# Fitting a two-helix binder to Mini-ribonuclease 3

An arginine projects from a helix of Mini-ribonuclease 3 from Candidatus Borkfalkia, offering a charged tip for polar partners and a long stem for greasy ones. It lies in the site covered by our 63-residue minibinder. All structures and binding effects here are model predictions, not experimental findings.

Target: MEEEKARRLNPVVLAFIGDAAYSLYIREKLVFASDYKTGTLQKLSSASVSAKGQAALLKNIEAKFTDTEREIFLRGRNAKKPTKSKNATVAEYNLSTGFEAVVGYLYLTGAYARLDDLLSEEQDEVRG

Starting binder: SKATEKAIERTNKQYGAVDGYAAEALANGDKELFEILDRLSLRLGDIYQLLLERRKREREAAQ

Computed backbone of the complex, before any changes:
């Protein structure tokens, strides 16, 4: 998908797509990771896809955003949406929506190498 | 394991939701978005099957 078309999508729709794409990325790692301990696999499965876990990841990733990615992140974070988190603050939920919007954008535009690069630093922390 | 069971349940729900959005994109005449979402749905289906196989191996190892 061309970048201008993807940028015009509703940021909540981008975040929906990004949620699915990020989950796929994490679950592919779980399926093919032979050297993870059972407890590590449980953490990857549970924490990595939650709004609270995604918000925690952002402080390491946000500095790496390009100008376009940051614009999309801010649109997703600031989008008007119902707050329905039971385990995260409103701020954490909004941050997670911004993160997922960036992931959705990169997935739709086929920027898989960029997406892998952006997410790889999250892997290092979870492997500990 | 509980982690594997949660992953199976979540992947199945995401598959259904993405498939629904793909149908909506097709109904709106956006074939490009439809094809991307349909491919994403297929990948989620593949992961779902691999997670079922993982659960089976985990259950056998517990015997």
């Amino acid at each position: 998908m061309e970048e201008e078309k993807a940028r015009r999508l509703n940021p909540v729709v981008l975040a929906f797509i990004g949620d699915a794409a990020y989950s796929l990325y994490i679950r592919e790692k779980l399926v093919f990771a032979s050297d993870y301990k059972t407890g590590t696999l449980q953490k990857l499965s549970s924490a990595s896809v939650s709004a609270k876990g995604q918000a925690a990841l952002l402080k390491n990733i946000e500095a790496k955003f390009t100008d376009t990615e940051r614009e999309i992140f801010l649109r997703g974070r600031n989008a008007k949406k119902p707050t329905k988190s039971k385990n995260a603050t409103v701020a954490e939920y909004n941050l997670s929506t911004g993160f997922e919007a960036v992931v959705g954008y990169l997935y739709l535009t086929g920027a898989y190498a960029r997406l892998d690069d952006l997410l790889s630093e999250e892997q290092d922390e979870v492997r500990g | 394991s509980k982690a594997t069971e949660k992953a199976i349940e979540r992947t199945n729900k995401q598959y259904g939701a993405v498939d629904g959005y793909a149908a909506e994109a097709l109904a709106n005449g956006d074939k490009e978005l439809f094809e991307i979402l349909d491919r994403l749905s297929l990948r989620l289906g593949d992961i779902y099957q691999l997670l079922l196989e993982r659960r089976k191996r985990e259950r056998e190892a517990a015997q």

That arginine is the target's R27. Binder helix 1 runs past it and the target's F16, while helix 2 stretches from the target's N-terminus to its V31 and F32. Each step mutates the best design so far and is judged against it.

## Contacts along both helices

Problem: Is there any binding benefit from A3->Q with I36->T?

Solution: None; the pair is a predicted liability. In helix 1, A3 rests against target Q42, and in helix 2, I36 nestles among target M1, Y107 and L108. Smaller, polar threonine may suit that greasy patch poorly, but the variant has no reliable docking arrangement to inspect.

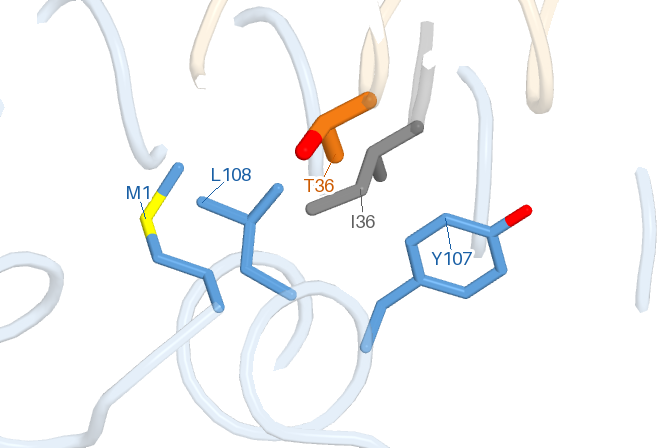
I36->T beside target M1, Y107 and L108, with the old side chain gray, the new one orange and target residues blue. In every panel, a dashed line is a polar contact in that particular model; the text goes by what most predictions agree on, which may be fewer bonds.

Problem: Is binding enhanced by Q14->H, L33->M and R54->K?

Solution: No, it is predicted to diminish. Q14 in helix 1 hydrogen-bonds to target D19, S23 and R27. In helix 2, L33 touches target M1, and R54 only grazes the target. The variant cannot be placed with confidence, so the cause is unclear.

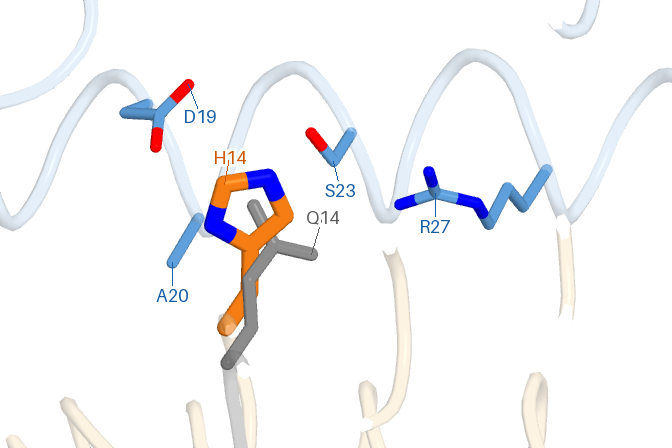
Q14->H overlaid on the earlier design's pose, near target D19, A20, S23 and R27.

## Around the target's arginine

Problem: Do A7->F, A17->D and L44->F disrupt association with the target?

Solution: No, predicted association is greatly promoted, and all three carry forward. In helix 1, A7 hardly reaches target R27, whereas F7 lies against target R27, T38, L41, Q42 and S45. In helix 2, F44 adds target A20 and S23 to leucine's contact with L24. D17 touches target F16, as alanine does.

The binder's tip also settles, with A3 against target G39, and T4 touching target T38 and hydrogen-bonding to the G39 backbone. The rings plausibly fill space that smaller side chains leave empty.

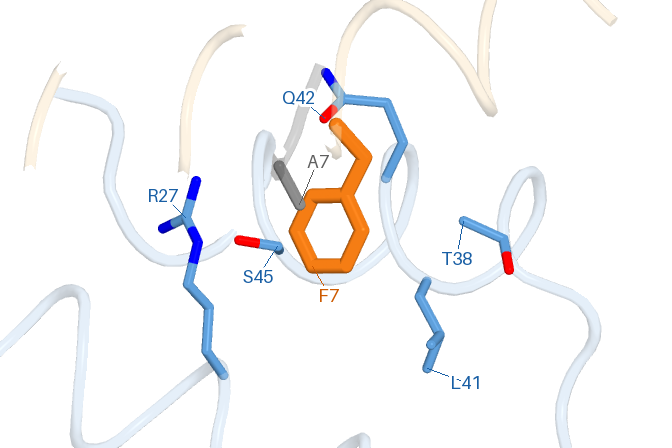
A7->F among target R27, T38, L41, Q42 and S45.

Problem: How does reverting with F7->A and F44->L change affinity?

Solution: It probably lowers it, the model predicts. The rings' added contacts vanish, along with those at the tip. Since D17 stays, the phenylalanines matter as a pair, though their separate shares are unknown.

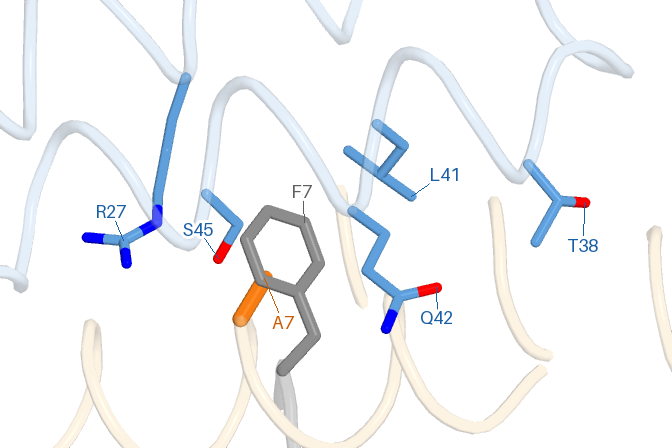
F7->A beside target R27, T38, L41, Q42 and S45.

## The target's loops

Problem: How do F44->V, R54->Y and E58->W alter recognition of the target?

Solution: Predicted recognition worsens sharply. In the best design so far, R54 hydrogen-bonds to the backbone of target V31 and Y36, and E58, further along helix 2, to target T38. Bulky rings may disturb these bonds while valine underfills the space at 44, but no dependable pose emerges.

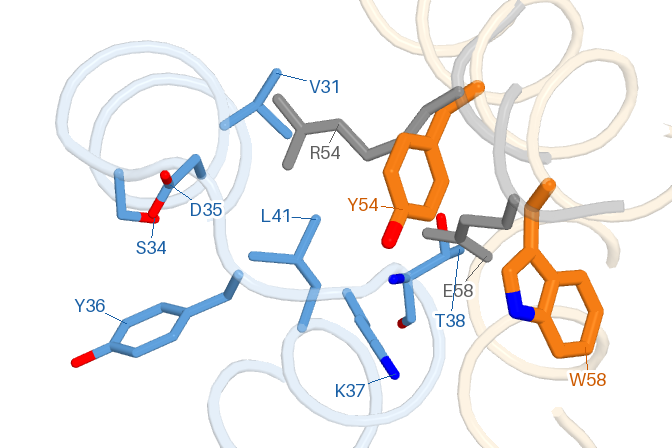
R54->Y and E58->W overlaid on the earlier pose, near target V31, Y36, K37 and T38.

Problem: Is the variant with D30->N and R54->H a stronger binder?

Solution: No, it is predicted to be far weaker, and its placement is uncertain. D30, in the binder's loop, forms a salt bridge with target K5. Asparagine lacks that charge, and histidine lacks arginine's reach toward the target backbone; either could be responsible.

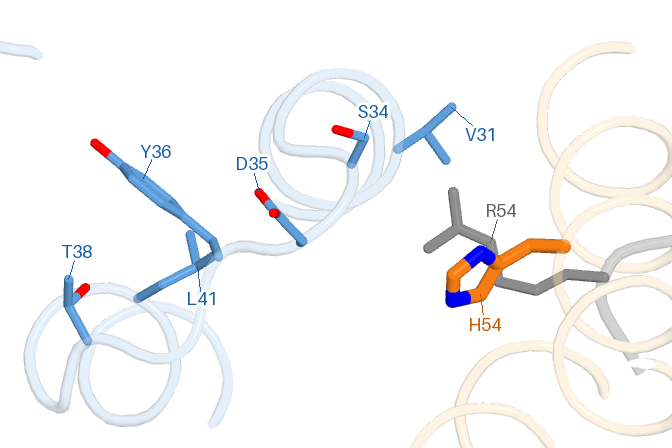
R54->H near target V31, S34, Y36 and L41.

## Polar contacts across the site

Problem: Is there any binding benefit from R10->E with Q14->H?

Solution: Yes, a predicted benefit, and both are kept. R10 in helix 1 puts a positive charge near target R27, while E10 forms a salt bridge with it. H14 gives up glutamine's hydrogen bond to R27, but bonds to and leans on target S23. Charge matching is an appealing explanation, though neither mutation is tested alone.

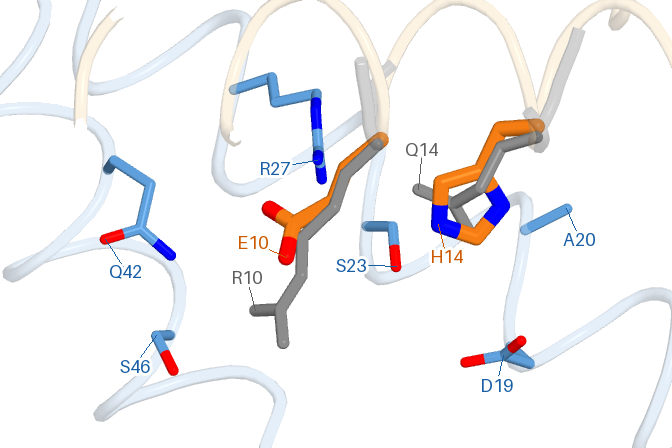
Q14->H and R10->E near target S23, R27, Q42 and S46.

Problem: Is binding enhanced by E10->D with R54->F?

Solution: No, it is predicted to fall steeply. Aspartate keeps the charge but loses the bridge to target R27, apparently being too short. F54 lies against target Y36 and L41, yet cannot replace arginine's hydrogen bonds to the backbone of V31, S34 and Y36. The tip's contacts with target T38 and G39 also go.

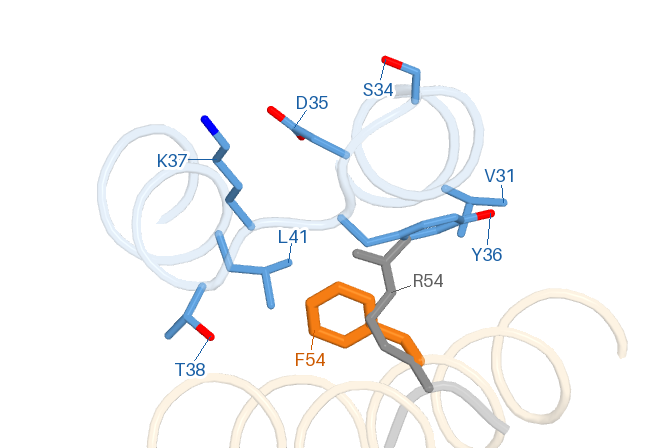
R54->F near target V31, S34, Y36 and L41.

Problem: Do D30->W and R55->Y disrupt association?

Solution: Yes, severely, in the prediction. R55 in helix 2 only brushes target T38, so losing D30's salt bridge to target K5 is the more obvious suspect. Without a trustworthy pose, that remains an inference.

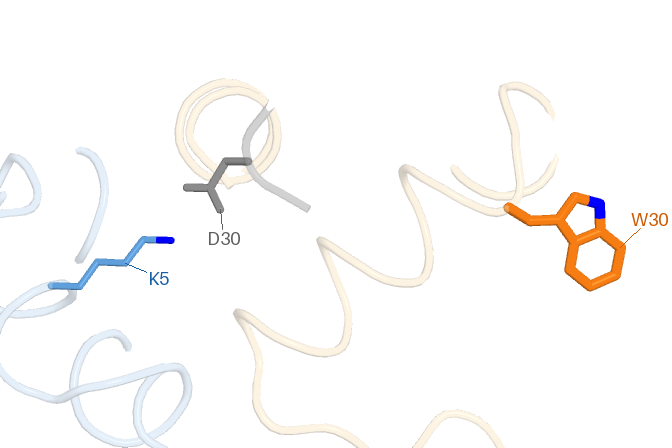
D30->W overlaid on the earlier pose, beside target K5.

Problem: How do E10->Q, L37->F and R54->D change affinity?

Solution: They probably lower it greatly, with no convincing complex predicted. Glutamine cannot form E10's salt bridge to target R27, and phenylalanine may crowd target I17, which L37 touches from helix 2. Aspartate is a poor partner for the backbone carbonyls R54 presumably binds.

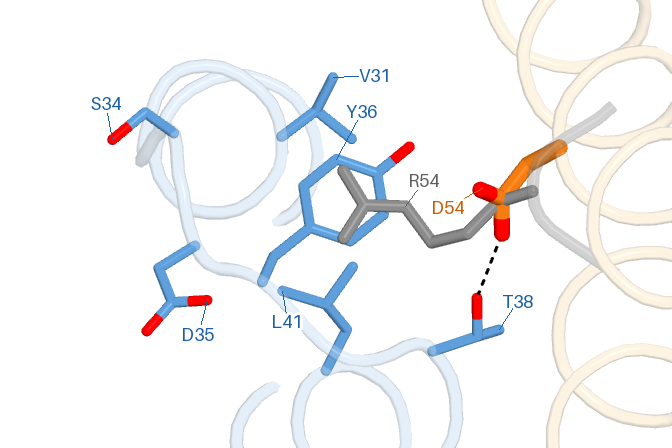
R54->D near target V31, S34, Y36 and L41.

## Helix 1 and the hydrophobic surfaces

Problem: How do F7->Y and H14->I alter recognition?

Solution: Predicted recognition becomes much worse. Y7 holds target L41 and S45 but loses R27, T38 and Q42, perhaps because its hydroxyl does not fit. I14 cannot hydrogen-bond to target S23 and scarcely meets the surface. T4 loses its hold as well.

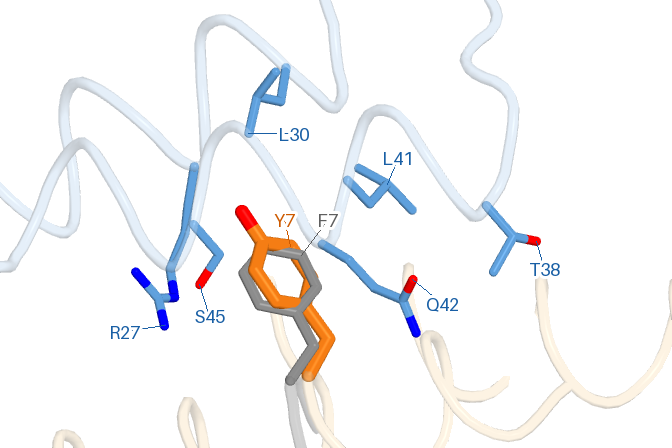
F7->Y among target R27, T38, L41, Q42 and S45.

Problem: Is the variant with F7->D, Y21->P and L37->K a stronger binder?

Solution: No, it is modelled as far weaker, with no settled pose. Charges replace greasy side chains facing target L41 and I17. Proline removes the ring lying on target V13 and F16 and may distort helix 1. Any of these could hurt.

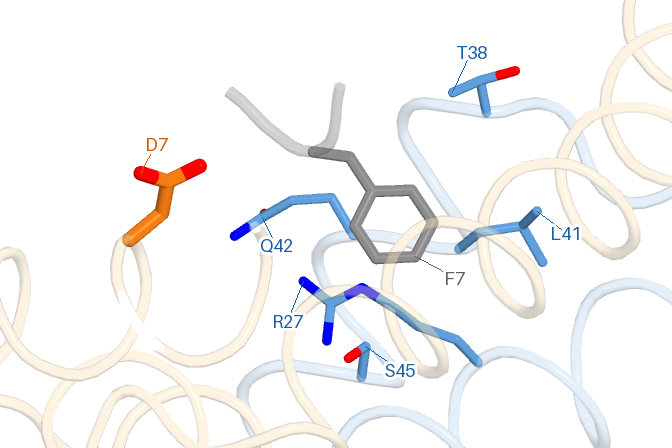
F7->D overlaid on the earlier pose, near target R27, T38, L41, Q42 and S45.

Problem: Is there any binding benefit from F7->V with L40->M?

Solution: None; predicted binding drops. In helix 2, M40 adds target A20 and A21 to leucine's contact with Y107. However, V7 reaches only target L44 and S45, and the tip lets go of target T38 and G39. Being hydrophobic seems insufficient at 7 without the ring's size.

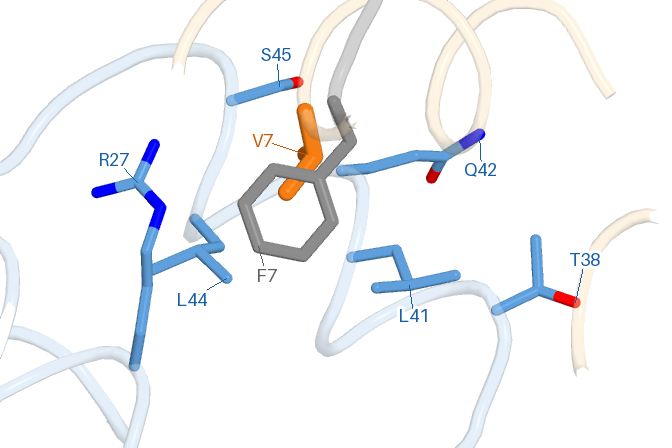
F7->V among target R27, L41, L44 and S45.

## Along helix 2

Problem: Is binding enhanced by E32->Q with R54->K?

Solution: Yes, it is predicted to improve, and both carry forward. Q32, early in helix 2, still touches target M1 and trades a salt bridge with target K5 for a hydrogen bond. K54 keeps the bond to the target's Y36 backbone and the contact with L41, gives up V31 and S34, and settles against K37 and T38.

Lysine may fit this loop more snugly, but the contacts do not clearly explain the gain. R54->K, like Q14->H, also appears in the second step's poorer variant, so accompanying mutations matter.

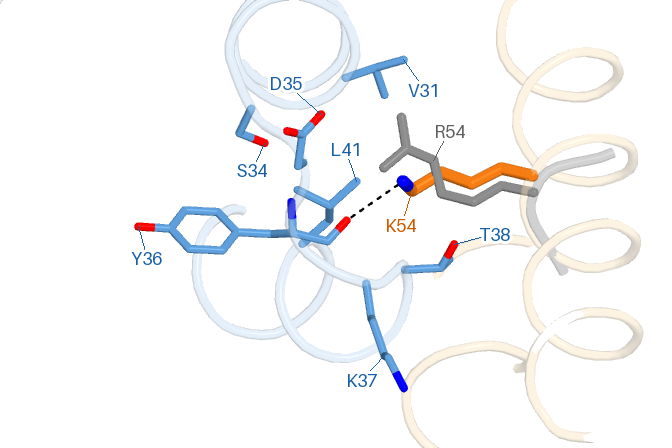
R54->K near target V31, S34, Y36, K37, T38 and L41.

Problem: Do K31->M and I47->V disrupt association?

Solution: Yes, the predicted disruption is large, leaving the pose uncertain. K31 has no steady target partner, while I47 sits against target R27, E28 and F32. Valine is one carbon smaller and may fall short.

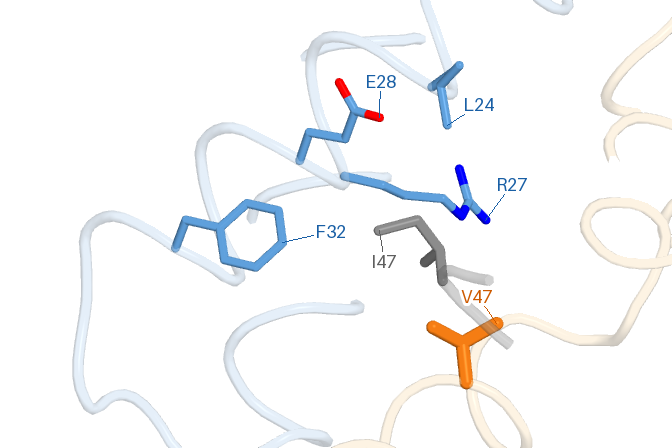
I47->V overlaid on the earlier pose, near target L24, R27, E28 and F32.

Problem: How do K6->D, K13->A and I47->V change affinity?

Solution: They probably lower it a great deal, by the model's estimate. In helix 1, D6 loses lysine's contact with target Q42, and position 13 has no stable contact either way. V47 only skims target L24, R27 and E28, consistent with insufficient reach.

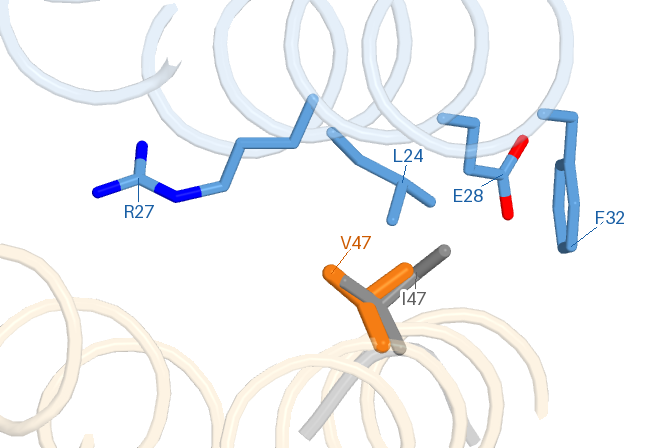
I47->V beside target L24, R27, E28 and F32.

Problem: How do K6->D, Y21->F and I47->V alter recognition?

Solution: Predicted recognition worsens greatly. Here D6 still touches target Q42, and F21 adds target I17 to tyrosine's contacts with V13 and F16. V47 again sits loosely. Its presence in each of these poor variants implicates it, although it is never tested alone.

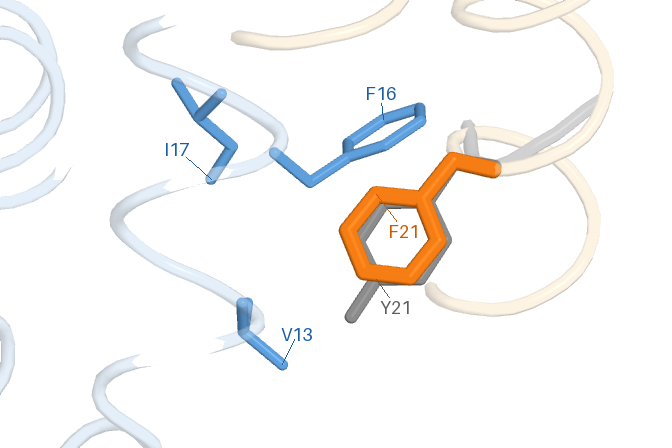
Y21->F against target V13, F16 and I17.

## What this target wants

The best design overall carries A7->F, R10->E, Q14->H, A17->D, E32->Q, L44->F and R54->K. Its modelled interface is confident, and it is predicted to bind far better than the start.

Final binder: SKATEKFIEETNKHYGDVDGYAAEALANGDKQLFEILDRLSLRFGDIYQLLLEKRKREREAAQ

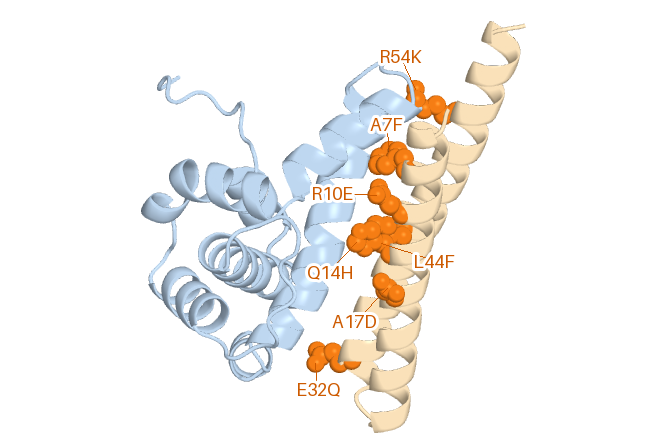
The final complex, with the target pale blue, the binder pale orange and side chains that differ from the start as orange spheres.

The predictions favor phenylalanine at binder positions 7 and 44, covering the target around R27 and L41 and around A20 and L24. They favor isoleucine at 47 against target F32, and keeping the hydrophobic contacts of binder Y21, I36 and L37.

Among polar positions, they favor glutamate at 10 to reach target R27, a hydrogen-bonding residue at 14 for target S23, and aspartate at 30 with glutamine at 32 for target K5. The target's Y36 to T38 stretch suits a long, positive side chain at 54, with glutamate at 58.

They disfavor shrinking 7, 44 or 47, tyrosine or aspartate at 7, removing the charge at 30, and rings or an acid at 54. Because every step combines mutations, these preferences are firmer for combinations than for single residues.